# Designing a minibinder against the serine-protein kinase RsbW

The starting design is an 87-residue minibinder that lays its first helix across a hydrophobic face of RsbW, a serine-protein kinase from the PVC group, possibly represented here by one domain.

Target sequence: MTTWKEADSVRFRIPGESRFLFLVRTVVTALARAAQLAEDEVDKIEIAVDEACTNVLDHAYRKTHPKPPIDLEIRVSDSQFIVDVIDRGSPFDFKAYVPPRFPDHWMEGQTRGVGLYLIKQCMDEISYDALPDKANRLRLIKNLSSRKRPVEAGAPLGAR

Starting binder: SLEVEVSGNNSGMSAFAKALVLFVLMLGDPNIGGLSEEEIRERLREVLDDPEVRREFKRFYKRFKRKYGDDILDDYDDFFDDLFDDD

In silico complex, binder last:
Amino acid sequence: MTTWKEADSVRFRIPGESRFLFLVRTVVTALARAAQLAEDEVDKIEIAVDEACTNVLDHAYRKTHPKPPIDLEIRVSDSQFIVDVIDRGSPFDFKAYVPPRFPDHWMEGQTRGVGLYLIKQCMDEISYDALPDKANRLRLIKNLSSRKRPVEAGAPLGAR
Amino acid sequence: SLEVEVSGNNSGMSAFAKALVLFVLMLGDPNIGGLSEEEIRERLREVLDDPEVRREFKRFYKRFKRKYGDDILDDYDDFFDDLFDDD
Repeated sequence: MTTWKEADSVRFRIPGESRFLFLVRTVVTALARAAQLAEDEVDKIEIAVDEACTNVLDHAYRKTHPKPPIDLEIRVSDSQFIVDVIDRGSPFDFKAYVPPRFPDHWMEGQTRGVGLYLIKQCMDEISYDALPDKANRLRLIKNLSSRKRPVEAGAPLGAR
Repeated sequence: SLEVEVSGNNSGMSAFAKALVLFVLMLGDPNIGGLSEEEIRERLREVLDDPEVRREFKRFYKRFKRKYGDDILDDYDDFFDDLFDDD
């Protein structure tokens, strides 16, 4: 019997190389489907996790060679699908973050912060915390209640 | 050296995650994990021995083939067909 929604967390560690992002996407999306998330929510999780790992490689580990590993922890409860992305690089000032104004910021070559904005649009909750041993955790949360599809055709936007 | 590892309780979720990692390593470069292709095949048989894990992996396998095309898995179809037929 599948009891995956509540029992355990799964942790895996990948080398800090972009070629391993395919493995991350494959594992995370397969676990999200096993948790019964709808395809559009699985796609959003894939985008958010891929962007989170890319931010680690390109920013947190920008000046570190060889790049340290990225740790991922996935927990499924009755109510939430949670992905933690853990790095040991330079911390991001999450509280000072100001969302960019599209497209003006891109035209001026200011693409910083676009990834975090995208993550916020994909997930139901995010948080960023310092951990022991100079680790940083970006926590991505998708509510399992968002698996439900609108069943009534023609419902107005915002009526939900 | 490069390491990819999965840890967790011995639940269906951790076994499924191990199967997914083994599968992706087999497709890419089995030697990255320090395992031969033969060792990966053996470990896949072990983690997929649980029928619930095997059923979920079979769903993943069919979806993977549809998304990335049948050609990527041609060398492995006999192996997985044998695994799935024991279900």

Binder M13, F16, A17, L20, V21, V24 and L25 line that helix. A short binder strand pairs with target R11 and R13, while the third helix reaches target F22, T26 and A34. All structures and outcomes here are computed predictions, with no measured affinities behind them. Every substitution is in the binder.

1. How does the starting design respond to S7→E with G12→R? Strand residue S7 makes a backbone hydrogen bond with target R11, and G12, in the first helix, grazes target W4. The modelled interface improves, and this mutant becomes the current lead. E7 keeps the bond and adds a salt bridge to R11, while binder R12 still only brushes W4. The charge pair is a plausible cause, though neither substitution is tested alone.

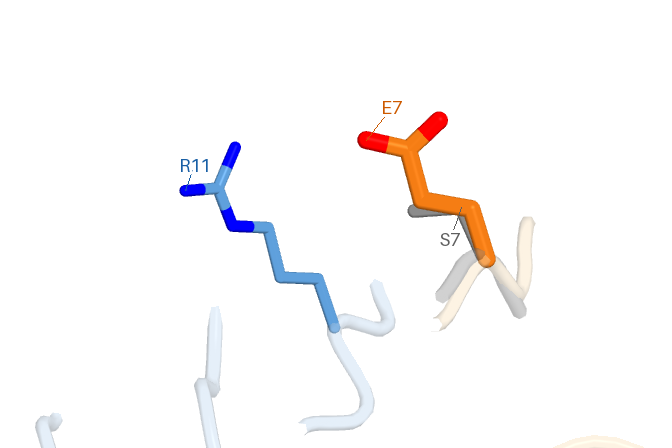
S7→E beside target R11, with the old side chain gray, the new one orange and target residues blue. These views use one predicted model apiece and draw its polar contacts as dashes; only those that persist from model to model count as bonds in the text.

2. What follows from A17→P with F60→N? A17, in the first helix, rests against target V10, and F60, in the third, against target T26. The mutant scores far below the current lead and cannot be placed reliably. Proline may distort the helix, and asparagine gives up a broad nonpolar surface; either could be responsible.

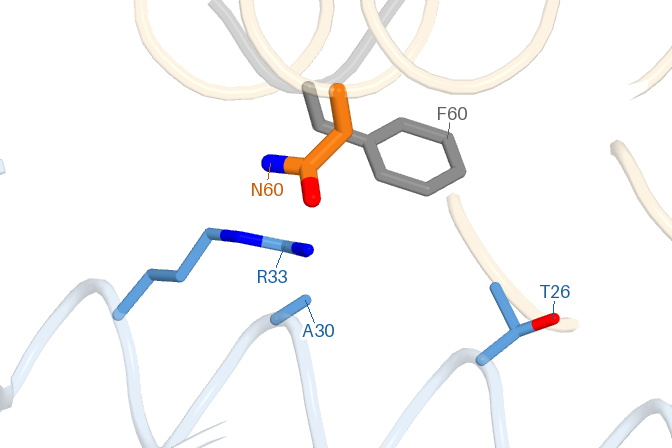
F60→N with target T26, A30 and R33.

3. What about E5→Y with F64→I? E5 bonds through its backbone to target R13, and third-helix F64 lies against target F22. The modelled interface deteriorates sharply. Y5 only skims target R11 and F12, and both I64 and binder Y68 lose F22. Uncovering that aromatic ring may be costly, but the strand shifts too.

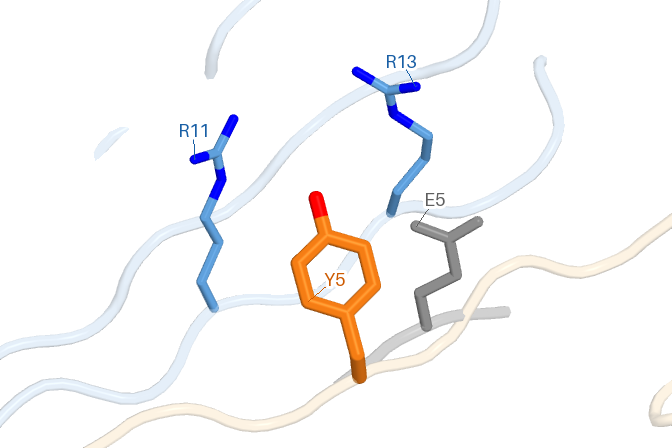
E5→Y with target R11 and R13.

4. Does G33→A matter, at a loop position with no lasting target contact? The mutant ranks level with the current lead, which stays. Alanine also makes no contact, so its methyl group probably has nothing to engage.

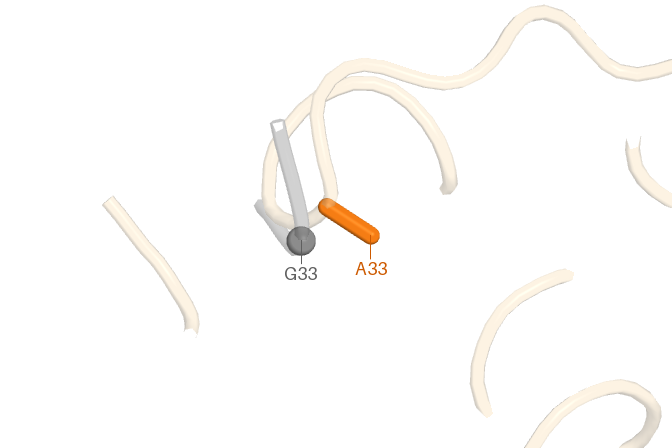
G33→A, with no target residue near enough to draw.

5. What does the charge reversal D49→R do in the second helix, where aspartate is clear of the target? It is predicted to be tolerated, without gain. Arginine finds no partner either, which likely explains the indifference.

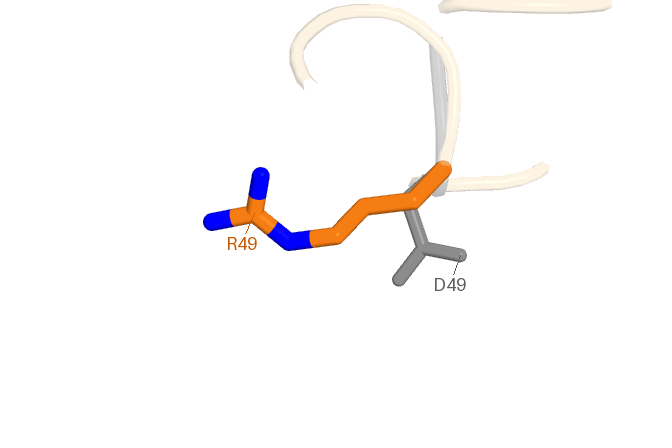
D49→R, with no target residue within drawing range.

6. How do V4→I and Y76→F fare together? Loop residue V4 touches target F20 and L23, while Y76, in the fourth helix, has no regular partner. The mutant scores about the same as the current lead. I4 meets target P15 and F20, apparently trading one nonpolar contact for another, and F76 stays off the interface.

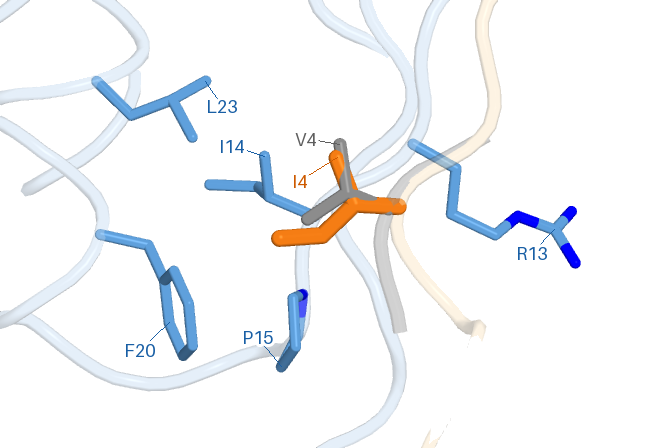
V4→I with target R13, I14, P15, F20 and L23.

7. What happens with E7→P and F64→R? E7 holds target R11 by a backbone bond and a salt bridge, and F64 covers target F22. The mutant ranks far worse. P7 touches target S9 but loses both links, and the neighboring bond to target R13 disappears. R64 keeps F22 and hydrogen-bonds to target T26. Proline lacks an amide hydrogen, so disrupted strand pairing is a likely cause, though arginine may contribute.

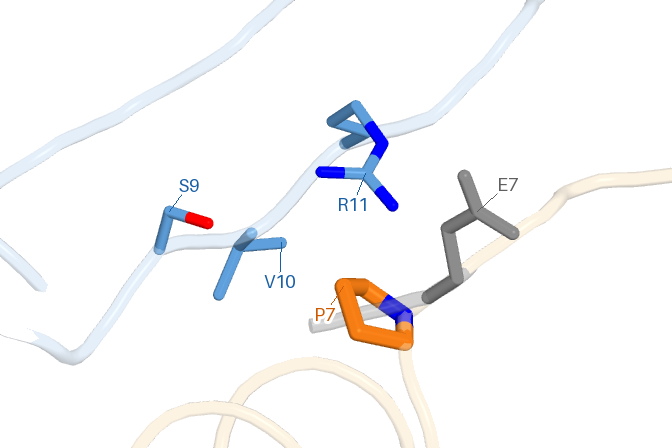
E7→P with target S9, V10 and R11.

8. Where do E5→Q and V24→K take the design? E5 pairs with the backbone of target R13, and first-helix V24 nestles among target F22, L23 and T26. The mutant underperforms heavily in silico. Q5 keeps the bond and K24 the same neighbors, but binder V21 loses L23, while binder F64 and Y68 lose F22. A long, charged side chain in this hydrophobic patch is the likelier culprit, although it is not isolated.

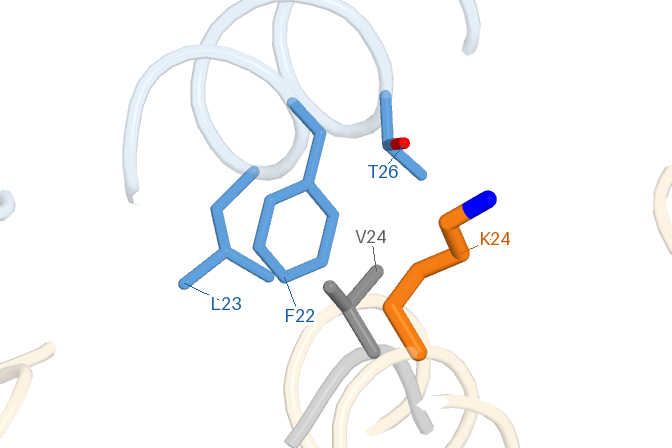
V24→K with target F22, L23 and T26.

9. What is the effect of E3→P, where the N-terminal loop touches target P15? This mutant outperforms the current lead in silico and replaces it. P3 lies against target F20, and binder V4 gains target F12 and I14, although E5 loses its backbone bond to target R13. Proline probably stiffens the loop in a shape that fits this nonpolar patch.

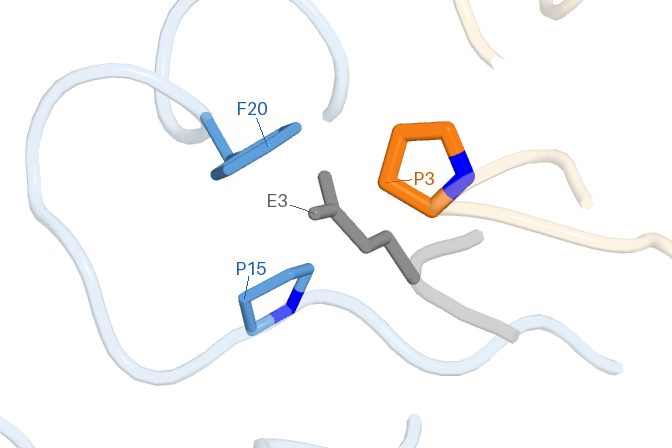
E3→P with target P15 and F20.

10. How does V4→I behave next to P3, now that valine touches target F12, I14, F20 and L23? The ranking holds steady, so valine stays. I4 exchanges I14 for target P15, and binder P3 loses F20. The extra carbon seems only to redistribute the packing.

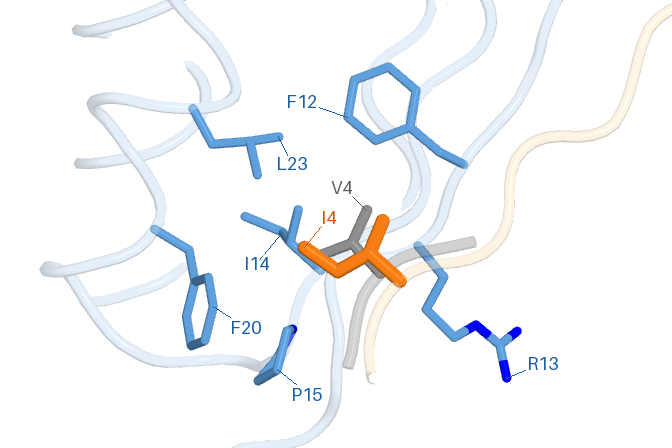
V4→I with target F12, R13, I14, P15, F20 and L23.

11. What if V4→I, at that same patch, is combined with D49→R, away from the target? The pair is predicted to be neutral. I4 repeats its exchange and R49 remains unpartnered. Binder N9 gains hydrogen bonds to the backbone of target A7 and S9, with no evident benefit.

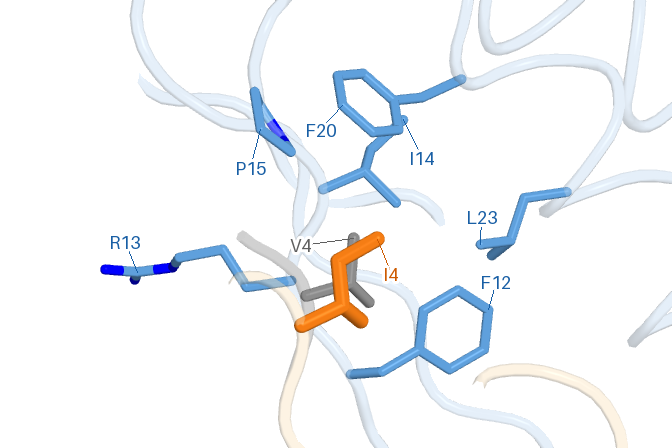
V4→I among target F12, R13, I14, P15, F20 and L23.

12. Does S14→L change anything in the first helix, where serine just grazes target V10? The mutant scores alongside the current lead. Binder N9 gains contacts with target D8 and S9, but leucine itself still only skims V10, so it probably buries little surface.

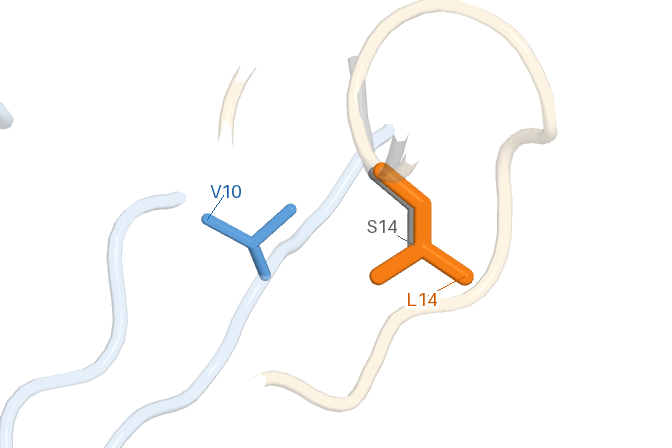
S14→L near target V10.

13. What comes of E56→K with F60→L? Both sit in the third helix, E56 against target A34 and F60 against target T26. The pair is predicted to be severely damaging, leaving no dependable binding arrangement. Lysine could be repelled by target R33, or leucine could be a poor stand-in for the ring. Both mutants lacking F60 rank far worse, but each carries a second change.

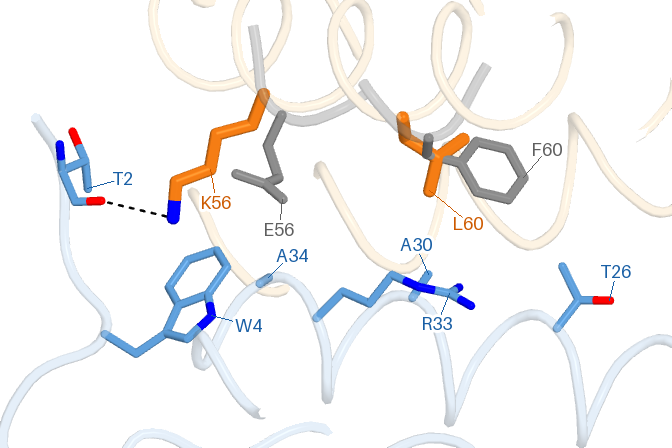
E56→K and F60→L with target T2, W4, T26, A30, R33 and A34.

14. And E5→T with E56→S? E5 now lightly touches target R11, F12 and R13, while E56 meets target A34. The mutant ranks neither better nor worse and is not kept. T5 restores the backbone bond to R13, and S56 loses A34. Unless these effects cancel, E56 is dispensable, pointing to the added positive charge or the loss of F60 in the previous mutant.

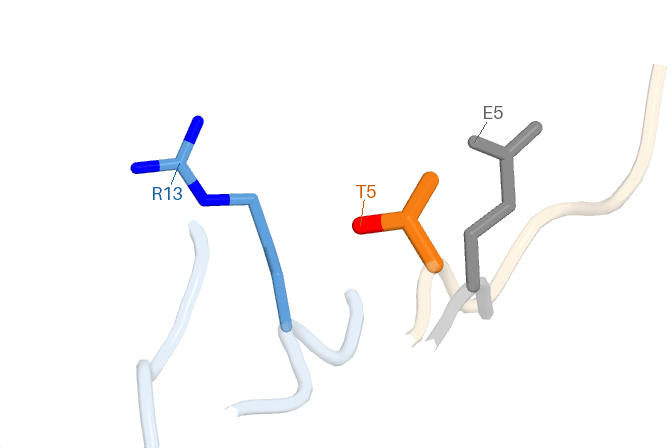
E5→T beside target R13.

15. What does R12→K do, given that this first-helix arginine now leans on target W4? The score is essentially unchanged. Lysine keeps the charge but drops the contact, suggesting that this contact contributes little.

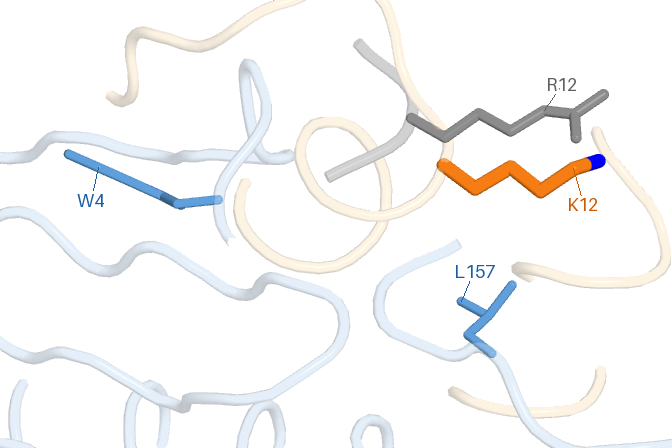
R12→K with target W4 and L157.

16. How does R55→K compare, at a third-helix position lacking a consistent target partner? It matches the current lead in silico. Lysine likewise stays free of the target, as might be expected of a conservative swap outside the interface.

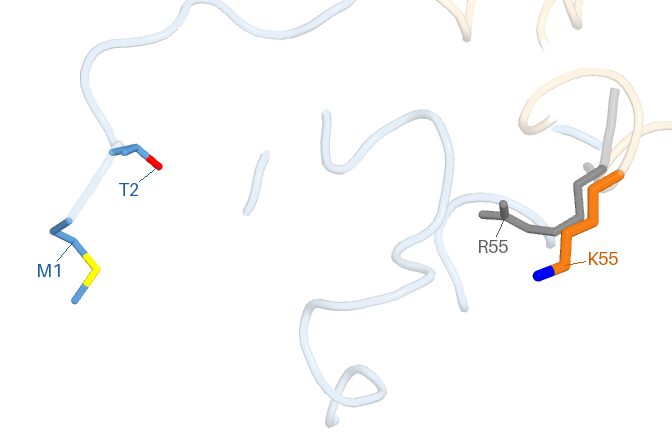
R55→K near target M1 and T2.

17. What results from A17→E, where the first helix presents a methyl group to target V10? The mutant falls far below the current lead, and its position on the target becomes uncertain. Glutamate probably forces bulk and charge into a tight hydrophobic space. Along with the proline mutant, this suggests a need for a small, helix-compatible residue.

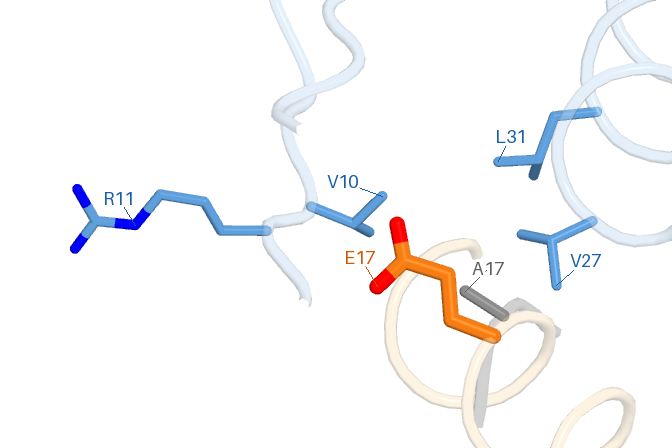
A17→E laid onto the earlier design's pose, with target V10, R11, V27 and L31.

18. Does R59→K shift the ranking, from a third-helix site with no persistent target contact? It is predicted to be tolerated, and the current lead stands. K59 also has no partner, probably because it lies outside the binding surface.

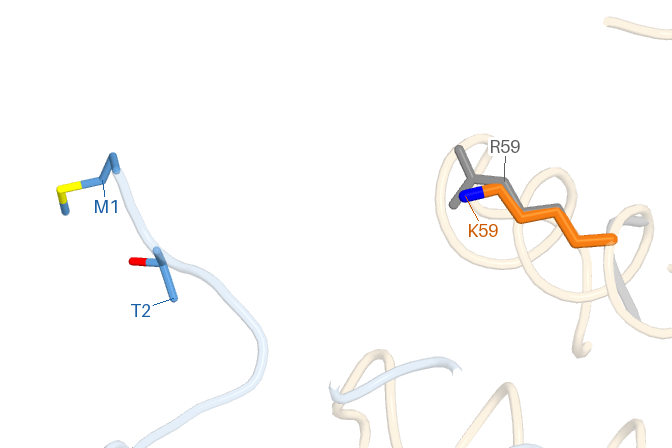
R59→K near target M1 and T2.

The best design is the ninth mutant, carrying E3→P, S7→E and G12→R. It ranks far better than the start, and its interface is predicted with confidence.

Final binder: SLPVEVEGNNSRMSAFAKALVLFVLMLGDPNIGGLSEEEIRERLREVLDDPEVRREFKRFYKRFKRKYGDDILDDYDDFFDDLFDDD

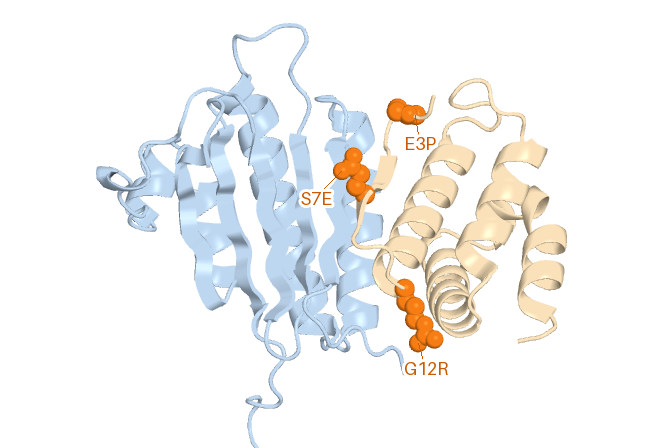
The final complex, with the target pale blue, the binder pale orange and side chains that differ from the start as orange spheres.

The predictions favor a hydrophobic first helix. Binder M13 reaches target W4, V10, L31, I74 and V76, while F16 and L20 cover target A30 and its neighbors. Binder A17 is best kept small and uncharged against target V10, and V21, V24 and L25 nonpolar around target L23.

At the N-terminus, the models favor proline at binder position 3 and valine or isoleucine at 4, facing the patch around target F20. Glutamate at binder position 7 offers both backbone pairing and a complementary charge for target R11. In the third helix, aromatic F60 and F64 appear worth keeping against target T26 and F22, though the evidence comes from double mutants.

The predictions argue against proline at binder positions 7 or 17, charge at 17 or 24, and lysine at 56 combined with loss of F60. The changes tried away from the interface bring no predicted gain.